How do you grip a helical surface where long, charged arginine and lysine side chains sit among leucines, valines and a phenylalanine? A binder has to cover the nonpolar parts without stranding a charge away from water. That is the problem posed by the flagellar export chaperone FliS from a Chloroflexota bacterium, and the binder here is an antibody Fv. All structures and binding effects below are computed, not measured, so they may be mistaken.

Target sequence: MAPVPYYAYARAQATTSSQAELAVLLYRGAVRFAAKARIQLSSRDLEGTHKSLLRAQEVLVELMIGFKPGSDQFSQDLFGLHNYIYERLYEANIRKDVAPLDEALRHLRELLETWESISLPPSARPAAASVVSIDRHC

Starting Fv: VH: QVQLVQSGAEVKKPGSSVKVSCEASGVTINDYAFSWVRQAPGQGLEWMGGIIPVYGTTNYAQKFQGRVTITADGLTSTVYMELSRLRSEDTAVYFCARDLYSLFLEFFGLAIWGQGTMVTVSA VL: DIQMTQSPSSLSASVGDRVTITCRASQSIDIFVNWYQQKPGKAPSLLIFSASRLQSGVPSRFSGSGSGTDFTLTISSLQPEDFATYYCQQSLDDPLTFGQGTKVEIK

Numbering runs sequentially along each chain, and heavy and light always refer to the binder. At the start, heavy F104 in CDR-H3 lies against target L25, L26, G29, F33 and V59, while heavy E106 pairs with target R32, K36 and R55. The light chain reaches along target R28 to I39 and across to R109 and E116. Each round modifies the reference, meaning the best design so far.

Round 1 pairs heavy D31Q with light S91W, and the variant is predicted to be a worse binder than the reference. Heavy 31 in CDR-H1 only grazes the target either way. The CDR-L3 tryptophan keeps serine's backbone hydrogen bond to target R32 and adds packing there, but the pose shifts and heavy F108 loses that arginine. Crowding is a possible explanation.

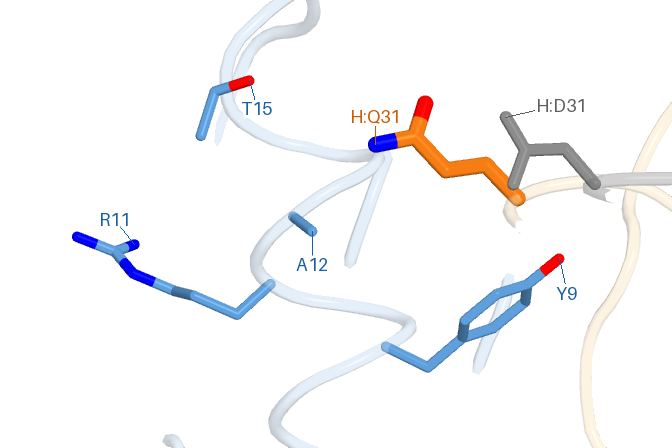
Heavy D31Q near target R11, A12 and T15, with the old side chain gray, the new one orange and target residues blue. Throughout, dashed lines are the polar contacts of just the one model drawn; the text counts only contacts that most of the models share.

Round 2 brings heavy L103F and heavy F108E, both in CDR-H3. Think of them as a predicted upgrade to binding. F103 keeps leucine's contacts with target A12 and L25, trading A8 for Y9 and L26. E108 replaces ring packing against target R32 with a salt bridge, while heavy E106 gives up its own bridge to that residue. Both changes make chemical sense, though their effects cannot be separated. This becomes the reference.

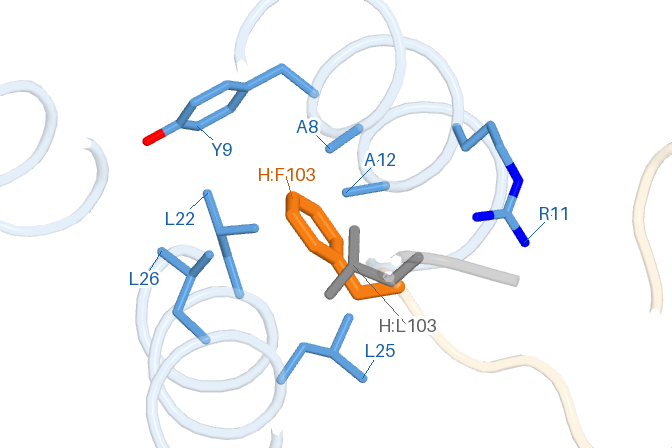
Heavy L103F among target Y9, A12, L25 and L26.

In round 3, the binder with heavy S102T and heavy F107G should bind less avidly than the reference. T102 loses serine's backbone hydrogen bond to target R11. G107 gains one to target R32, which the phenylalanine only brushed, but the pose moves and heavy E106 leaves target F33. Glycine may loosen CDR-H3.

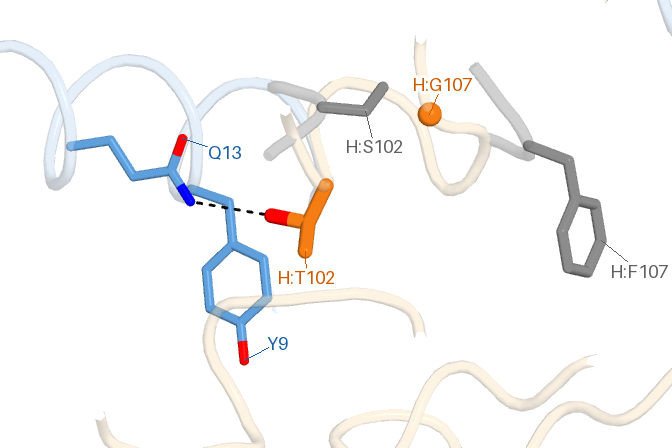
Heavy S102T and F107G, with target Y9 and Q13.

Round 4's mutant, heavy S102N with light F32I, should bind far less avidly than the reference. No reliable pose emerges, so the new contacts are unknown. The old serine bonded to target R11 through its backbone, and the CDR-L1 ring covered target R28, V31 and R32, a surface that isoleucine may cover poorly.

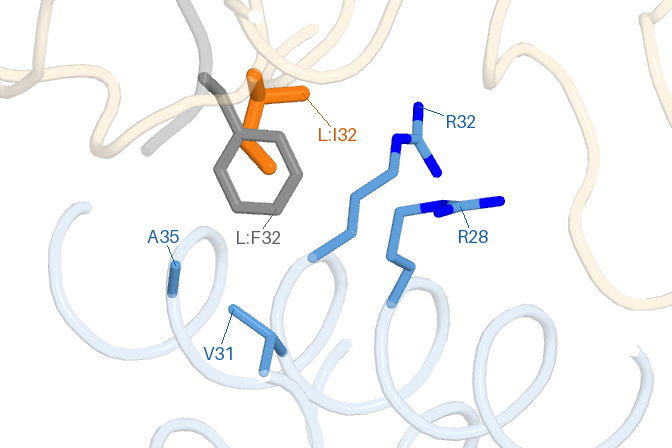
Light F32I beside target R28, V31, R32 and A35.

Incorporating light F32A and light L92D in round 5 is expected to reduce affinity sharply. Again the complex cannot be placed confidently. Alanine removes that same ring, and aspartate puts a short, charged group where the CDR-L3 leucine lay along target R32, A35, K36 and I39. Despite the positive neighbors, losing nonpolar coverage is a plausible cost.

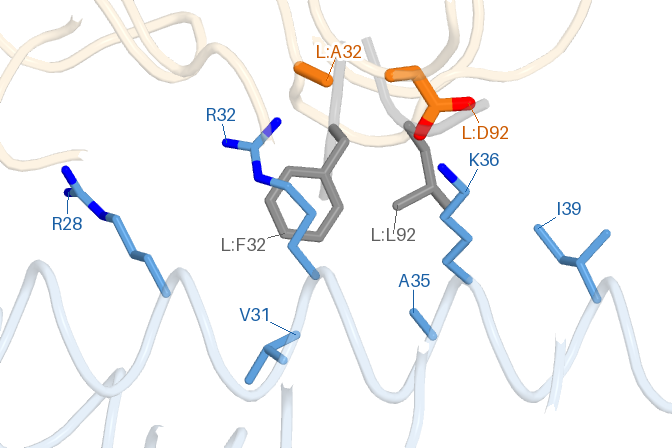
Light L92D and F32A facing target V31, R32, A35, K36 and I39.

Round 6 combines heavy F104K and light R53Y, giving a far worse predicted binder than the reference. K104 forms a salt bridge with target E62 in a shifted pose, abandoning the ring's contacts with L26, G29, F33 and V59. In CDR-L2, tyrosine removes a like-charge encounter with target R28 and swaps a salt bridge to E116 for a hydrogen bond. Vacating the hydrophobic patch is the likelier culprit, though neither substitution is tested alone.

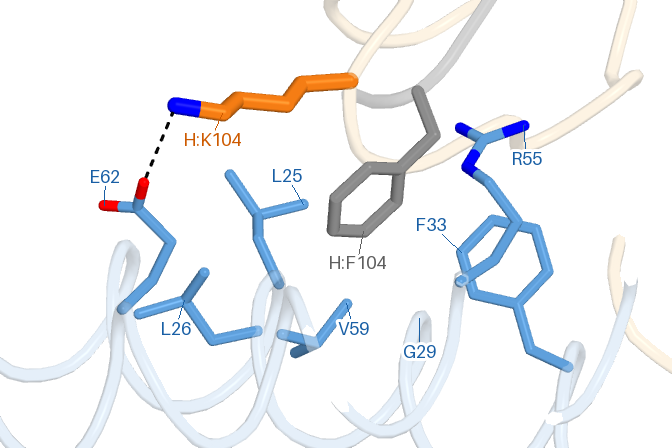
Heavy F104K with target L26, G29, F33, V59 and E62.

Round 7 tries heavy E106Y with light D30S. Count this as a major downgrade to predicted binding, with no trustworthy pose to inspect. E106 rested against target R32 and F33, where tyrosine may be too bulky, and serine cannot reproduce the salt bridge from D30 in CDR-L1 to target R109. Either could be responsible.

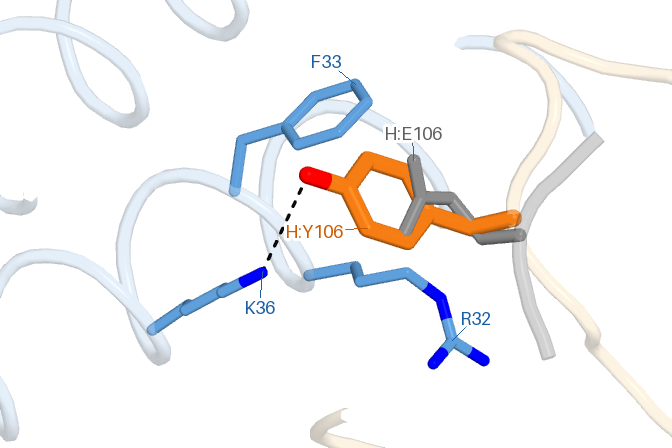
Heavy E106Y beside target R32, F33 and K36.

With light I31F alone in round 8, the binder should hold the target more avidly than the reference. The CDR-L1 isoleucine hardly reached target L112, whereas phenylalanine, in an adjusted pose, contacts R28, V31 and L112. A broad ring presumably suits this surface of aliphatic residues and an arginine's hydrocarbon stem. This is the new reference.

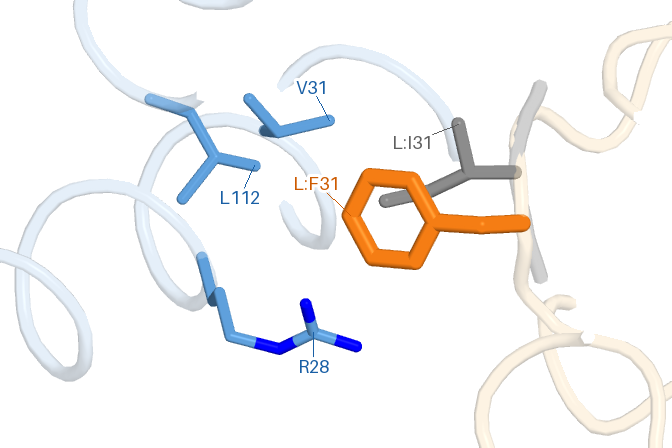
Light I31F with target R28, V31 and L112.

Round 9's mutant carries heavy A33P and light S28V, and it should bind more avidly than the reference. Heavy 33 in CDR-H1 has no stable target contact before or after. Light 28 stays peripheral, skimming target I39 and now R109, while neighboring light Q27 settles against I39. The contacts explain little, though a change in loop shape could contribute. Both substitutions carry forward.

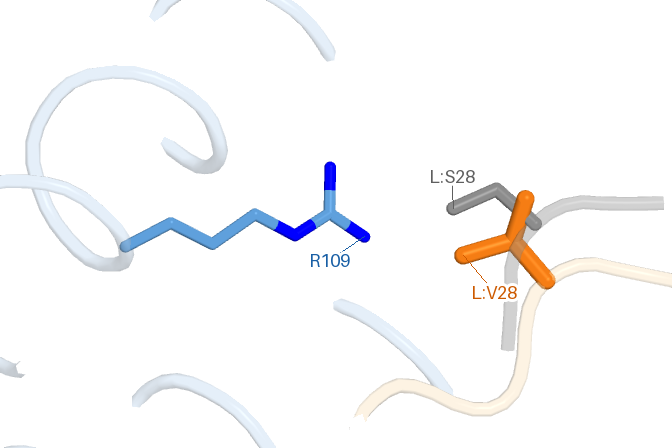
Light S28V near target R109.

Introducing heavy L105I and light F32L in round 10 is predicted to reduce affinity. Heavy 105 in CDR-H3 stays off the target. Light L32 still meets target R32, but light S50 loses its hydrogen bond to target R28 and light L92 slips off R32. The ring may help position its neighbors.

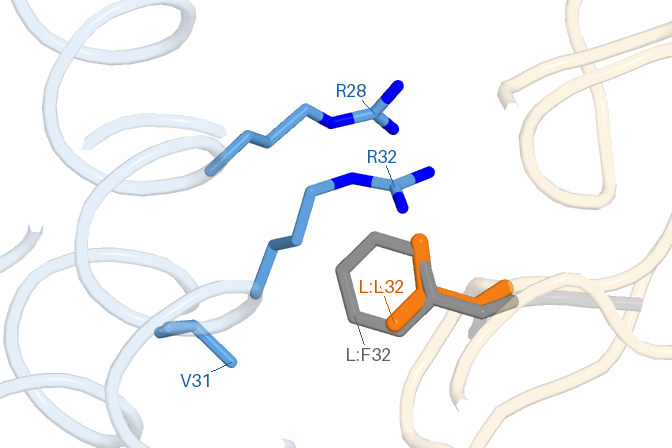
Light F32L beside target R28, V31 and R32.

Round 11's variant, heavy F104L with light D94Y, is modelled as a worse binder than the reference. Leucine retains target G29, F33 and the backbone hydrogen bond to R55, but falls short of V59. Light 94 in CDR-L3 only grazes target K36 either way. Poorer filling of the patch may outweigh gains elsewhere, including a salt bridge from heavy D31 to target R11.

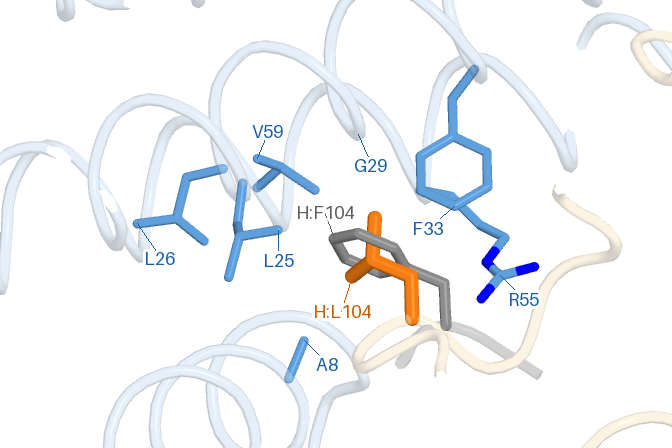
Heavy F104L among target G29, F33, R55 and V59.

Round 12 tests heavy E106T alone. Think of it as roughly neutral for predicted binding, so the reference stays. Threonine keeps the packing against target R32 and F33 but loses the salt bridge to R55. That charge pair appears dispensable, perhaps because it barely repays the cost of shedding water.

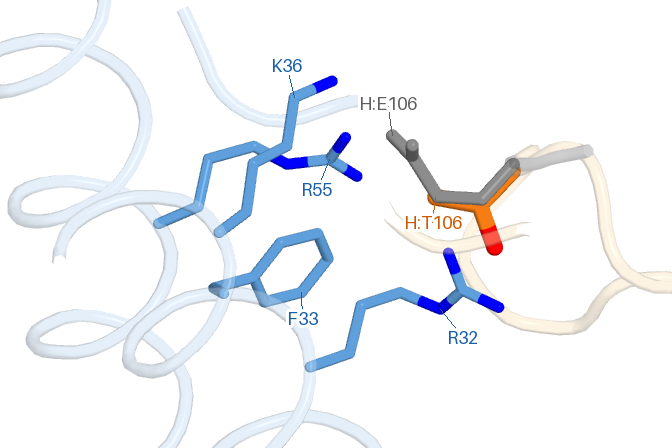
Heavy E106T with target R32, F33, K36 and R55.

In round 13, the binder with light F31L should bind far less avidly than the reference. The ring's contacts with target R28, V31 and L112 vanish, and leucine finds no lasting replacement. The pose shifts, with light Q27, S50 and L92 also losing contacts. Since isoleucine fares worse than phenylalanine too, ring size and shape seem to matter beyond hydrophobicity.

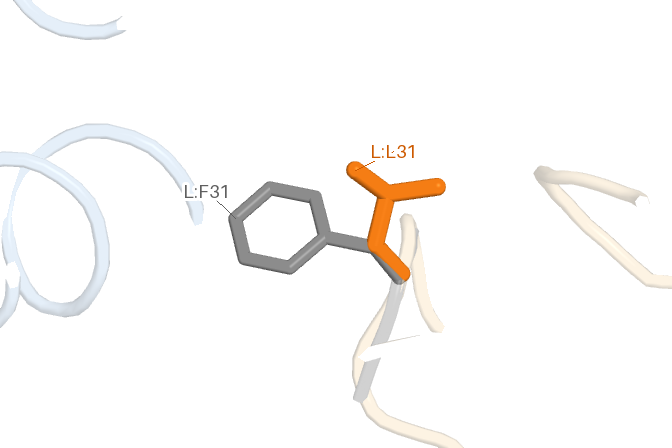
Light F31L, with the old binder laid onto the new pose and no target residue close enough to draw.

Round 14's mutant, heavy S102I plus light L92I, should bind less avidly than the reference. Heavy 102, which no longer has a stable contact in the reference, now reaches target Y9 and Q13. Light I92 keeps target R32, K36 and I39 but loses A35, and the altered pose takes light Q27 off I39. The added contacts may come at the expense of light-chain fit.

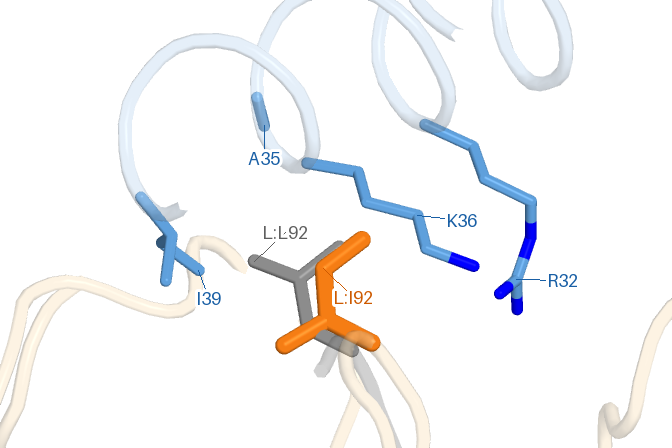
Light L92I along target R32, A35, K36 and I39.

Incorporating light S50G and light S91T in round 15 should leave affinity about unchanged, and the reference stands. Glycine in CDR-L2 gives up the hydrogen bond to target R28, which therefore looks optional. T91 preserves the bond to target R32, as you would expect of one made by the backbone.

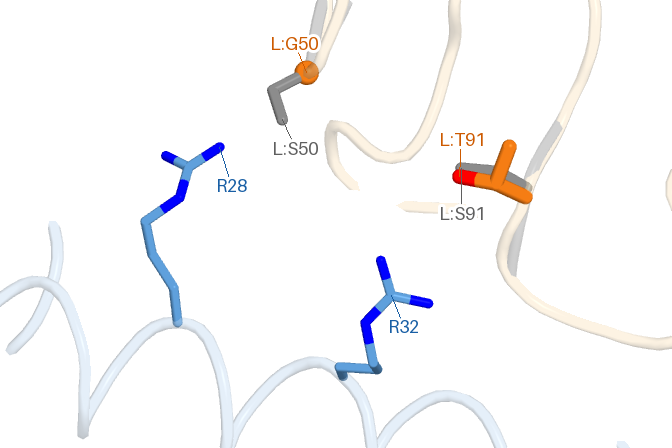
Light S91T and S50G with target R28 and R32.

Round 16 combines heavy F103A and heavy E108Q into a far worse predicted binder than the reference. Alanine loses target L25, and neutral glutamine merely brushes target R28 and R32, forfeiting the salt bridge. The pose shifts and heavy F104 leaves target G29 and F33, so these positions may jointly keep CDR-H3 seated.

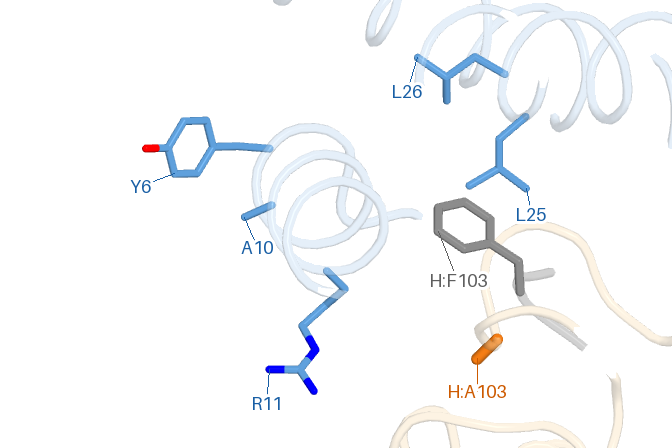
Heavy F103A with target R11, L25 and L26.

Round 17 brings heavy Y101E and heavy F103L. Treat the pair as about neutral for predicted binding, leaving the reference in place. E101 in CDR-H3 forms a salt bridge to target R11 where tyrosine had no stable contact, and L103 keeps target L25 while adding A12. Leucine seems adequate here, although the new bridge could mask a loss.

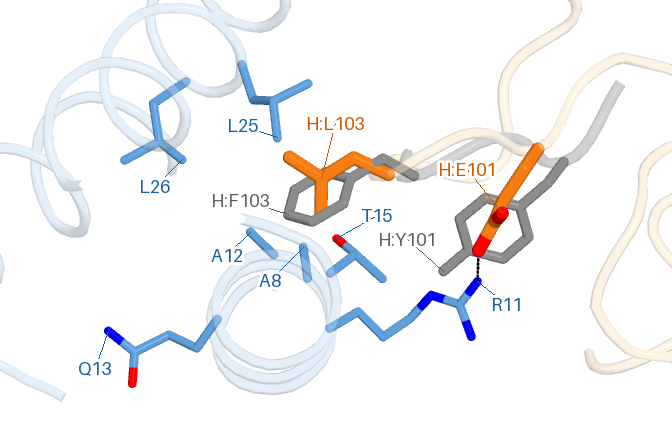
Heavy F103L and Y101E with target R11, A12 and L25.

The best design overall comes from round 9 and carries heavy A33P, L103F and F108E with light S28V and I31F. It is predicted to bind far better than the start, with a confidently modelled interface.

Final Fv: VH: QVQLVQSGAEVKKPGSSVKVSCEASGVTINDYPFSWVRQAPGQGLEWMGGIIPVYGTTNYAQKFQGRVTITADGLTSTVYMELSRLRSEDTAVYFCARDLYSFFLEFEGLAIWGQGTMVTVSA VL: DIQMTQSPSSLSASVGDRVTITCRASQVIDFFVNWYQQKPGKAPSLLIFSASRLQSGVPSRFSGSGSGTDFTLTISSLQPEDFATYYCQQSLDDPLTFGQGTKVEIK

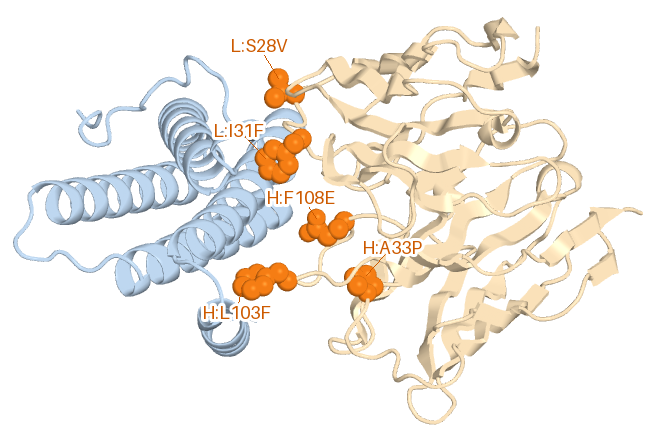
The final complex, with the target pale blue, the binder pale orange and side chains that differ from the start as orange spheres.

For this target, the predictions favor well-fitted nonpolar coverage supported by selected charges. The clearest case is phenylalanine at light 31, spanning target R28, V31 and L112. With less certainty, because the substitutions come in pairs, they favor phenylalanine at heavy 104 over target G29, F33 and V59, phenylalanine at light 32 against target R32, leucine at light 92 along target R32 to I39, and a sizable hydrophobe at heavy 103 on target L25.

Acids at heavy 108 and light 30 complement target R32 and R109 and look worth keeping. Heavy 106 accepts glutamate or threonine, and light 50 and 91 tolerate small changes. The predictions argue against replacing the interface rings at light 31, light 32 and heavy 104 with smaller side chains, putting charge on the hydrophobic patches, or accepting a new peripheral contact that displaces the central ones.